Biochemist: The target is a helix-turn-helix protein from Listeria, possibly just one domain of it: MAQRQGFTIITNRVIDDEQLKGADKLVFMAICRYAHNKTRKCHPSRETLMKKAGVSKKPFQTSLTTLEARGYICIERRTSNGLKLSNEYTVMG

The starting binder is a nanobody, numbered sequentially along its chain: DVQLQESGGGLVQAGGSLRLSCAASGSISSIKSVGWWRQAPGKEREFVARINRDGTIFLADSVKGRFTISIDSAENTLALQMNRLKPEDTAVYYCFAIGEPLYWGQGTQVTVSS

Predicted structure:
Amino acid sequence: MAQRQGFTIITNRVIDDEQLKGADKLVFMAICRYAHNKTRKCHPSRETLMKKAGVSKKPFQTSLTTLEARGYICIERRTSNGLKLSNEYTVMG
Amino acid sequence: DVQLQESGGGLVQAGGSLRLSCAASGSISSIKSVGWWRQAPGKEREFVARINRDGTIFLADSVKGRFTISIDSAENTLALQMNRLKPEDTAVYYCFAIGEPLYWGQGTQVTVSS
């Protein structure tokens, strides 16, 4: 009996965007992997996202900037009692 | 709960201008970011512009230099000034707000004739 594998759905808009580099698409995919189905929000650590996307720190930061500028994600900083928490990401599309 | 209502759409000739407005009501204190998307018939939705709570502005490349996004926090309204309009700007324009959850308006039609 074959068991269904989990999956992540990526919209054609990001796939078809020829201005995005490969790393940008991989980082977006990693964020989508953690995004809640209804809220489209997630809080994975930067290290978690870098490992999942297979990119190092500098390309990762560049990709976040590109994805935010092109409207694919919204990034919100979080703190609690003065302590920085992982960023909140909202997948826009 | 947040309600968004767009206005200001219509028919305009190429090269003309339109100003869209989006009025927000309800529990708006939780809104982190607001902006505009558009959808032409038979196409995927397309990002147009966004402004974050900290004032940072993002514009799609296709509208840079032509569109300006602004917010009037005293009036709780978001505006999109659209100048030098082209036929390819024809779409339904949706206001959105990023809170918990995402909120969308019902859309306003912009038609740019050649």

Where do they meet?

Structural biologist: The structures and binding effects here are all computed, and none is measured. The site spans target helices (R13, E68 to R70), strands (K41, C74, E76, E88, T90) and loops (G71, M92).

On the binder, framework W37 lies against target R13 and M92, and F47 against R70 and G71. In CDR3, F96, I98 and L102 gather around target M92. Binder K32, R50 and D61 form salt bridges with target E88, E68 and R70, respectively. Each step is compared with the best design so far, which we call the reference.

Biochemist: Does I98->V + G99->R + E100->K make the association less stable?

Structural biologist: Yes, it is predicted to be less stable, so the reference stands. Originally, binder I98 touches target C74, T90 and M92, while the G99 backbone hydrogen-bonds to target K41 and E100 rests against it. The variant has no reliable placement. Added positive charge near that lysine may be unwelcome, but the changes can't be separated.

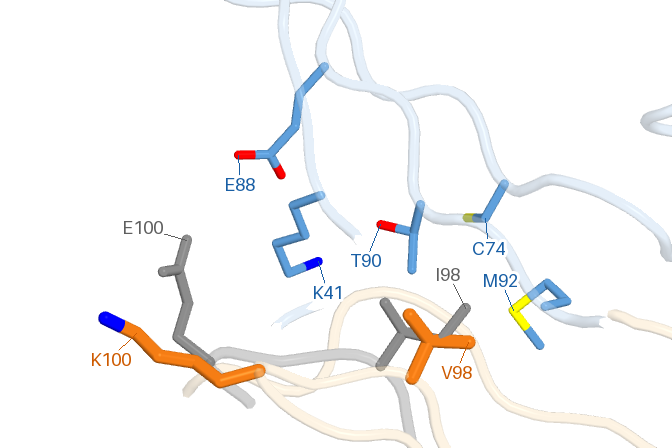
I98->V and E100->K near target K41, C74, E88, T90 and M92, with old side chains gray, new ones orange and target residues blue. Only one of the repeated predictions is pictured each time, with dashes for its possible hydrogen bonds; the text counts only contacts that most of the models share.

Biochemist: If the reference acquires E100->S, which direction would binding move?

Structural biologist: Probably nowhere, and the change isn't kept. Serine only grazes target K41, but it also removes a negative charge near target E88. Lost contact and relieved repulsion may cancel.

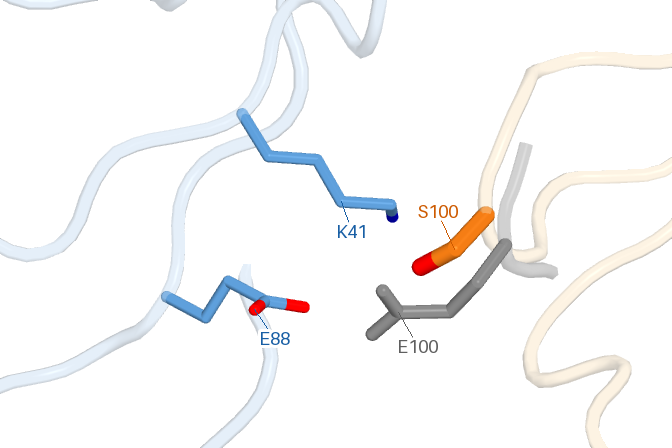
E100->S beside target K41 and E88.

Biochemist: Tell me plainly whether G99->D helps or harms binding.

Structural biologist: Harms, by the prediction, so we drop it. Glycine's backbone bonds to target K41, whereas the aspartate variant can't be placed with confidence. Its short, charged side chain might disturb the loop, but that is a guess.

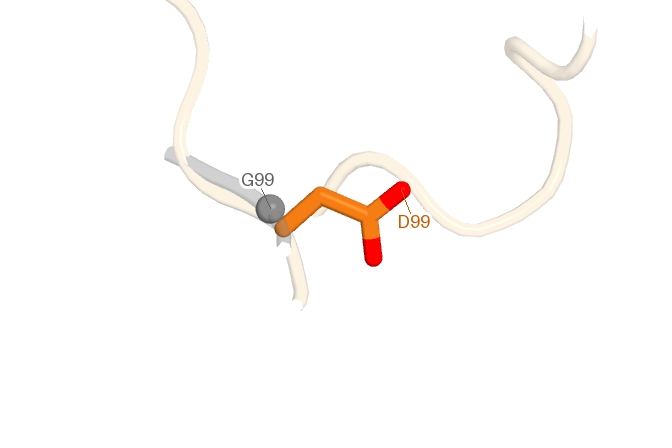
G99->D, with no target residue close enough to draw.

Biochemist: Would you expect L59->Y to loosen the binder's hold?

Structural biologist: Yes, the modelled hold loosens, and leucine stays. This CDR2 residue only brushes target A69, and with tyrosine the binder's position becomes uncertain. So faint a contact doesn't explain the loss.

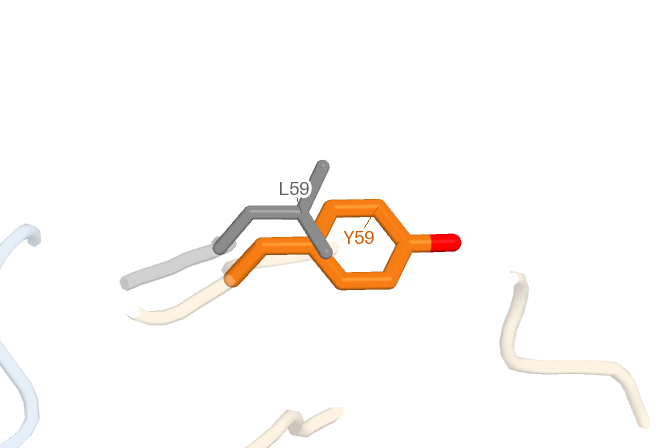
L59->Y, with no target residue within drawing range.

Biochemist: Would F96->L + L102->S be a step backward?

Structural biologist: Yes, predicted binding worsens greatly, and both are discarded. Binder F96 and L102 press against target M92, with L102 also reaching T90, and no dependable pose survives. Shrinking one and making the other polar plausibly strips the methionine of its hydrophobic cover.

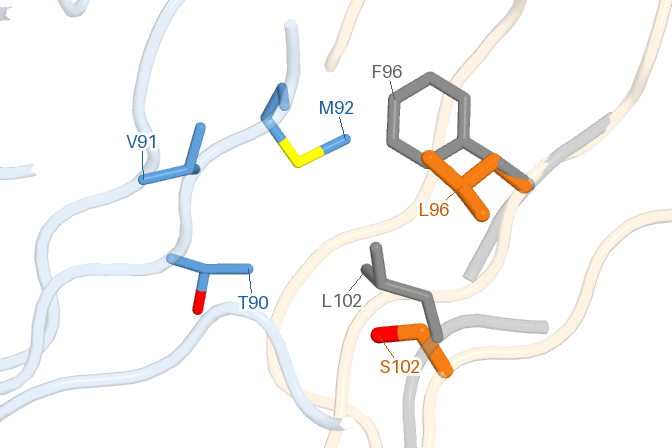
F96->L and L102->S laid onto the earlier design's pose, near target T90, V91 and M92.

Biochemist: How is the thermodynamic favourability of binding affected by I31->L + D54->Y?

Structural biologist: The computed favourability goes up, making this the reference. Position 31 in CDR1 has no lasting target contact either way. In CDR2, D54 had none, but Y54 hydrogen-bonds to target E76, and neighbouring R53 gains a salt bridge to it. Swapping an acid for a hydrogen-bond donor should suit a glutamate, though I31->L may contribute too.

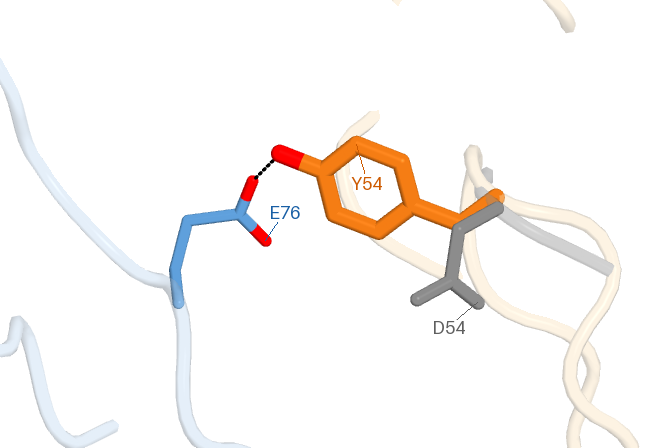
D54->Y beside target E76.

Biochemist: Does G99->Q + E100->D destabilise the association?

Structural biologist: Yes, predicted stability falls, so neither is retained. Both original residues engage target K41, and the variant lacks a trustworthy pose. Glutamine restricts the backbone more than glycine and aspartate has less reach than glutamate, but I can't tell whether either matters.

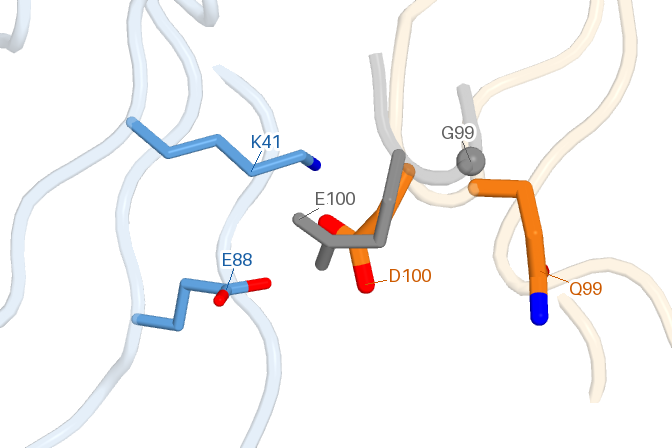
G99->Q and E100->D near target K41 and E88.

Biochemist: Suppose the reference acquires R53->E + I98->L. Which way would binding go?

Structural biologist: It most likely stays flat, and the reference holds. Position 53 trades its salt bridge with target E76 for a glancing touch on R77. L98 keeps target C74 and T90 but exchanges M92 for E76. Binder K32 loses both its bridge to target E88 and its unfavourable proximity to K41. Either these effects offset each other or those bridges count for little.

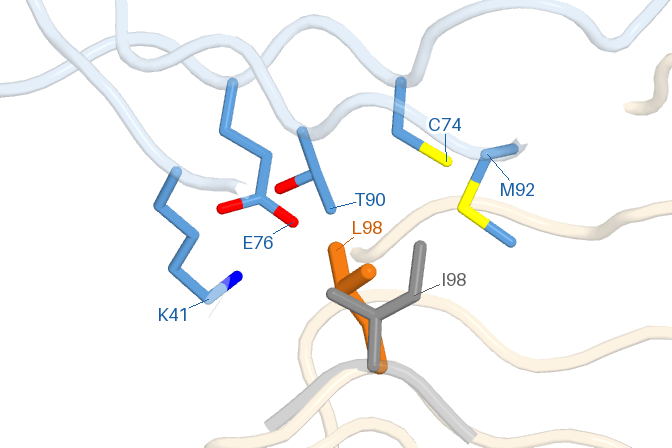
I98->L among target K41, C74, E76, T90 and M92.

Biochemist: Does F58->W help or harm, plainly put?

Structural biologist: It helps in the prediction, and joins the reference. Both rings at this CDR2 position lie against target E68, and binder framework E44 now meets target R13. The larger ring may cover the helix better or subtly reseat the binder.

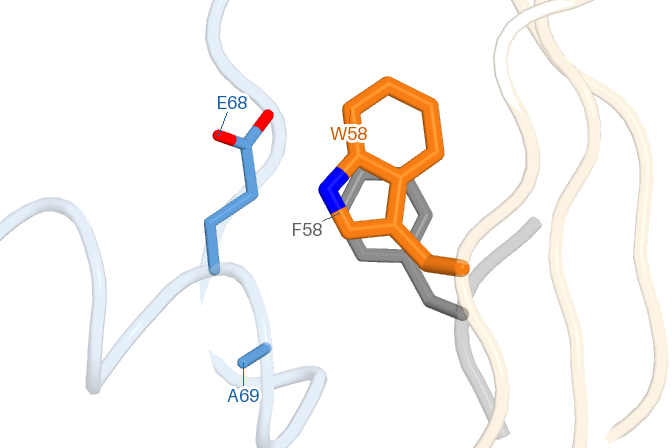
F58->W next to target E68 and A69.

Biochemist: Should R50->K + F96->Q loosen the hold?

Structural biologist: Yes, the predicted hold is far looser, and we keep neither. Binder R50 bridges to target E68 and touches C74, while F96 covers M92; the variant finds no convincing arrangement. Lysine keeps the charge but lacks arginine's broad hydrogen-bonding group, and glutamine is a polar neighbour for methionine. Either could be responsible.

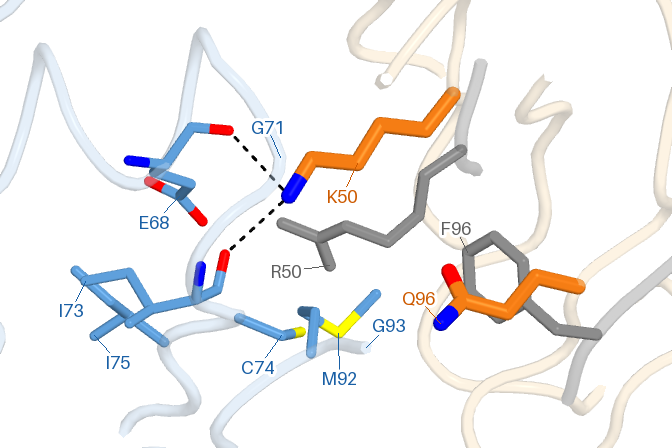
R50->K and F96->Q near target E68, C74 and M92.

Biochemist: Would W58->Y + I98->Y + E100->S set the binder back?

Structural biologist: Yes, modelled binding is much worse, so the reference stands. The old residues contact target E68, the C74 and M92 patch, and K41, respectively; the new complex is poorly defined. Serine was harmless earlier, so I suspect the tyrosines, perhaps through crowding at 98.

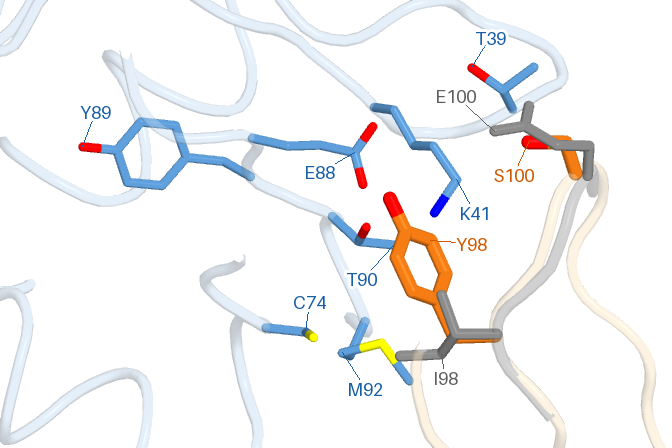
I98->Y and E100->S laid onto the earlier design's pose, near target K41, C74, E88, T90 and M92.

Biochemist: What does E100->S alone do to the favourability of binding now?

Structural biologist: It is essentially unaffected in the prediction, and E100 stays. Serine skims target T39 and K41, giving up both the packing on K41 and the repulsion from E88. That strengthens the suspicion against the tyrosines.

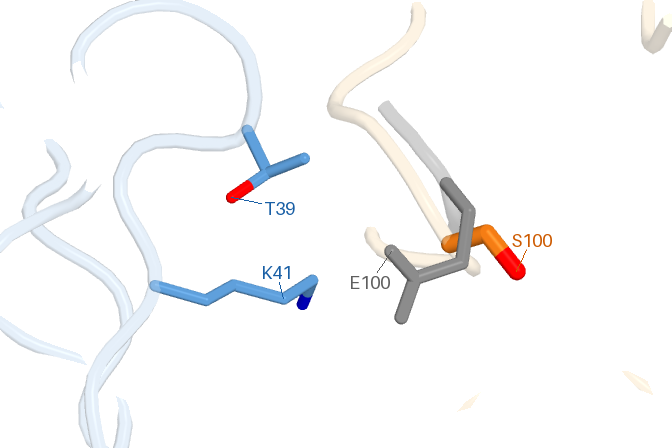
E100->S near target T39 and K41.

Biochemist: Does L102->F make the association less stable?

Structural biologist: Yes, computed stability drops, so leucine remains. Phenylalanine keeps target T90 but loses M92. Binder F47 and R50 pick up M92, W37 reaches target G93, and E44 leaves target R13. The bulkier ring seems to shift the interface into a poorer fit.

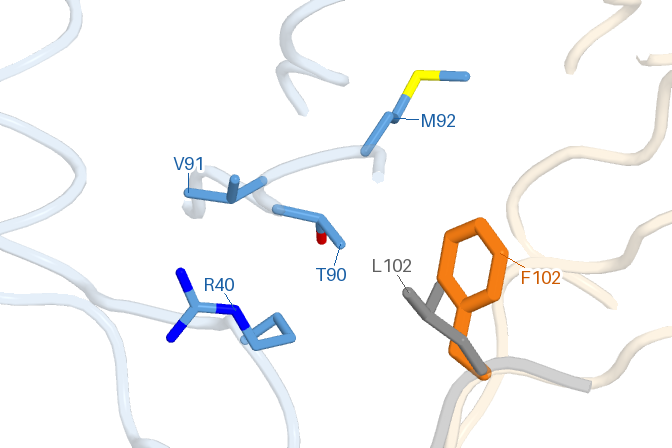
L102->F beside target R40, T90, V91 and M92.

Biochemist: With R53->Y + F96->L added, where would binding move?

Structural biologist: Sharply downward, most likely, and both are dropped. Binder R53 bridged to target E76 and F96 sat on M92, but the variant has no credible pose. Replacing R53 was tolerated in an earlier pair, while every variant lacking F96 has fared very badly. That points to F96, though it never changes alone.

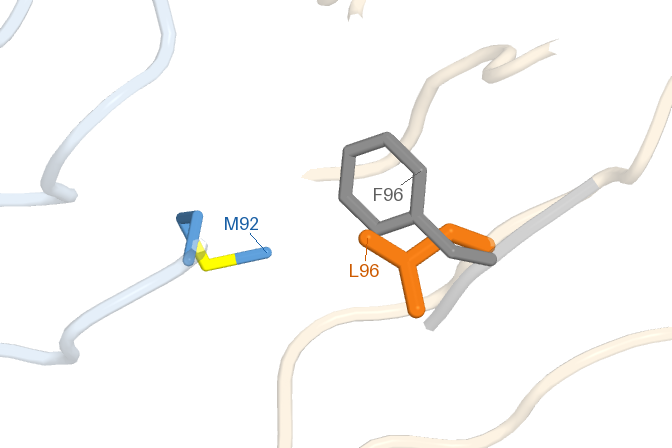
F96->L beside target M92.

Biochemist: Give me a plain verdict on P101->A: help or harm?

Structural biologist: A predicted help, and it enters the reference. Proline made no persistent target contact, whereas alanine settles against target T39. Binder E100 also eases off target K41 and away from the like-charged E88. Removing proline's ring may let CDR3 relax into a better position.

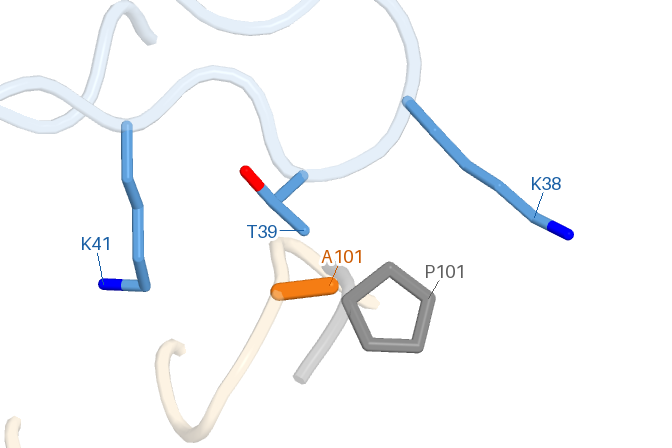
P101->A near target K38, T39 and K41.

Biochemist: Would you expect S33->I to weaken the grip?

Structural biologist: Yes, the modelled grip weakens, so serine stays. In CDR1, isoleucine leans on target C74, which serine hardly reached. Binder R50 gains a hydrogen bond to the target E68 backbone, and L102 gains a backbone bond with target T39 and contact with R40. These gains don't explain the decline; added contact needn't mean a better fit.

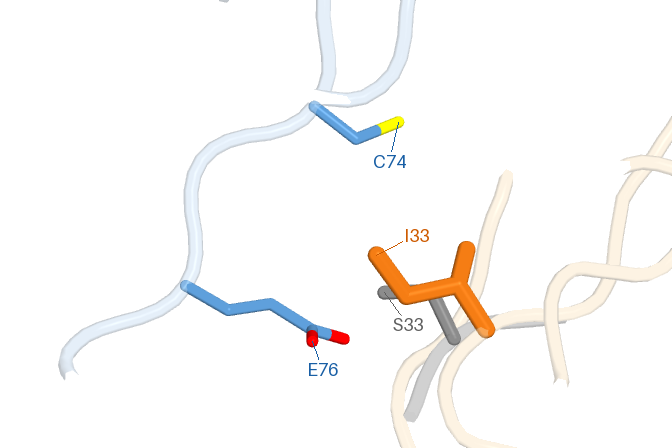
S33->I beside target C74 and E76.

Biochemist: Would E100->S be a step backward for this reference?

Structural biologist: No, the prediction is more like standing still, and it isn't adopted. Glutamate and serine both merely brush target T39 and K41, so there seems little to gain or lose.

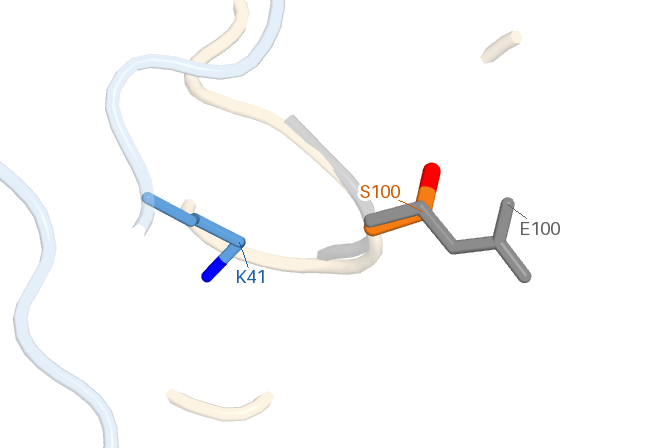
E100->S beside target K41.

Biochemist: How does I98->V + G99->E + E100->S affect the favourability of binding?

Structural biologist: It goes up in the prediction, and all three enter the reference. V98 keeps target C74 and T90 while releasing M92. E99 preserves the backbone hydrogen bond to target K41, and S100 remains peripheral. Serine alone was neutral, so the gain probably involves valine, glutamate or the combination.

A negative charge near K41 may help, though no salt bridge appears and aspartate fared worse here earlier. Side-chain length or the loop's new context, including A101, could account for the difference.

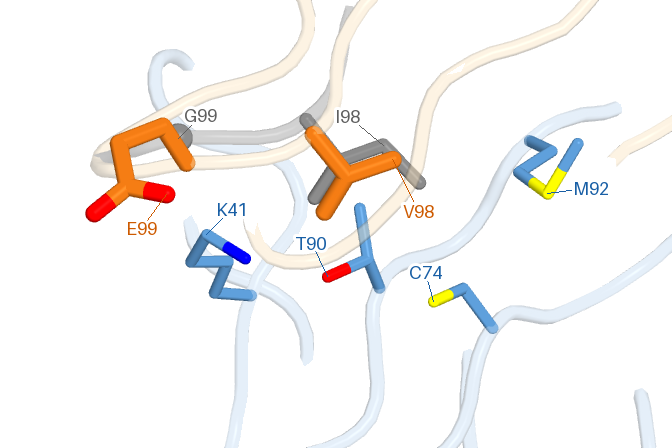
I98->V and G99->E near target K41, C74, T90 and M92.

Biochemist: Does W58->I reduce the stability of the association?

Structural biologist: No, predicted stability is about the same, so tryptophan stays. Isoleucine keeps target E68 and adds A69. Binder L102 gains a backbone bond with target T39, while R50 loses target C74. An aromatic ring apparently isn't required here.

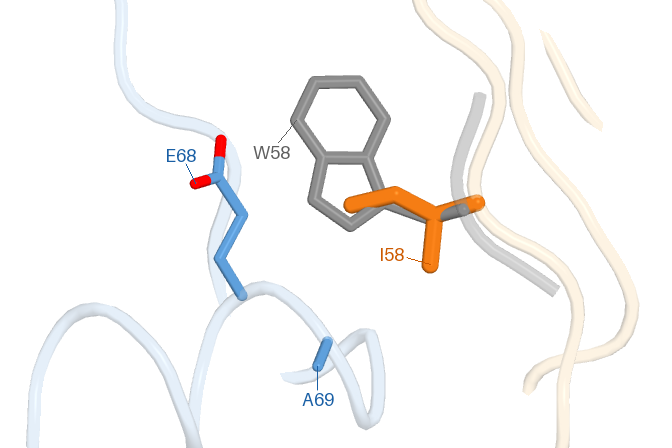
W58->I next to target E68 and A69.

Biochemist: Which design comes out best overall?

Structural biologist: The one carrying I31->L + D54->Y + F58->W + I98->V + G99->E + E100->S + P101->A. It is predicted to bind far better than the start, with a confidently modelled interface: DVQLQESGGGLVQAGGSLRLSCAASGSISSLKSVGWWRQAPGKEREFVARINRYGTIWLADSVKGRFTISIDSAENTLALQMNRLKPEDTAVYYCFAVESALYWGQGTQVTVSS

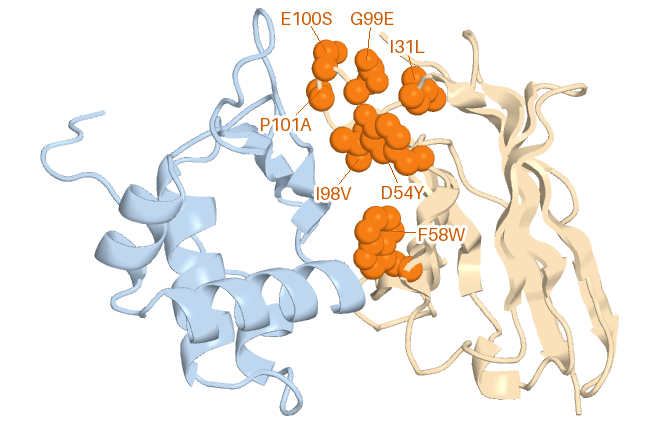
The whole final complex, with the target pale blue, the binder pale orange and side chains that differ from the start as orange spheres.

Biochemist: So what does this target want from a binder?

Structural biologist: The predictions favour hydrophobic cover around target M92, from binder W37, F96 and L102, with F47 against target R70 and G71. They favour a modest aliphatic residue at binder 98 over target C74 and T90, and tryptophan or isoleucine at 58 against target E68.

The target's glutamates pair with basic residues: binder R50 with E68, R53 with E76 and K32 with E88, although the last two may be dispensable. Tyrosine at 54 accompanies a gain near E76. Toward target T39 and K41, the predictions favour alanine at 101 and an intact backbone hydrogen bond from 99, where glutamate works in the final loop. Position 100 accepts serine or glutamate.

They argue against phenylalanine at 102, isoleucine at 33, tyrosine at 59 and aspartate at 99. Less certainly, because these changes came in groups, they discourage replacing F96 or R50, a large ring at 98, serine at 102 and positive charges near target K41.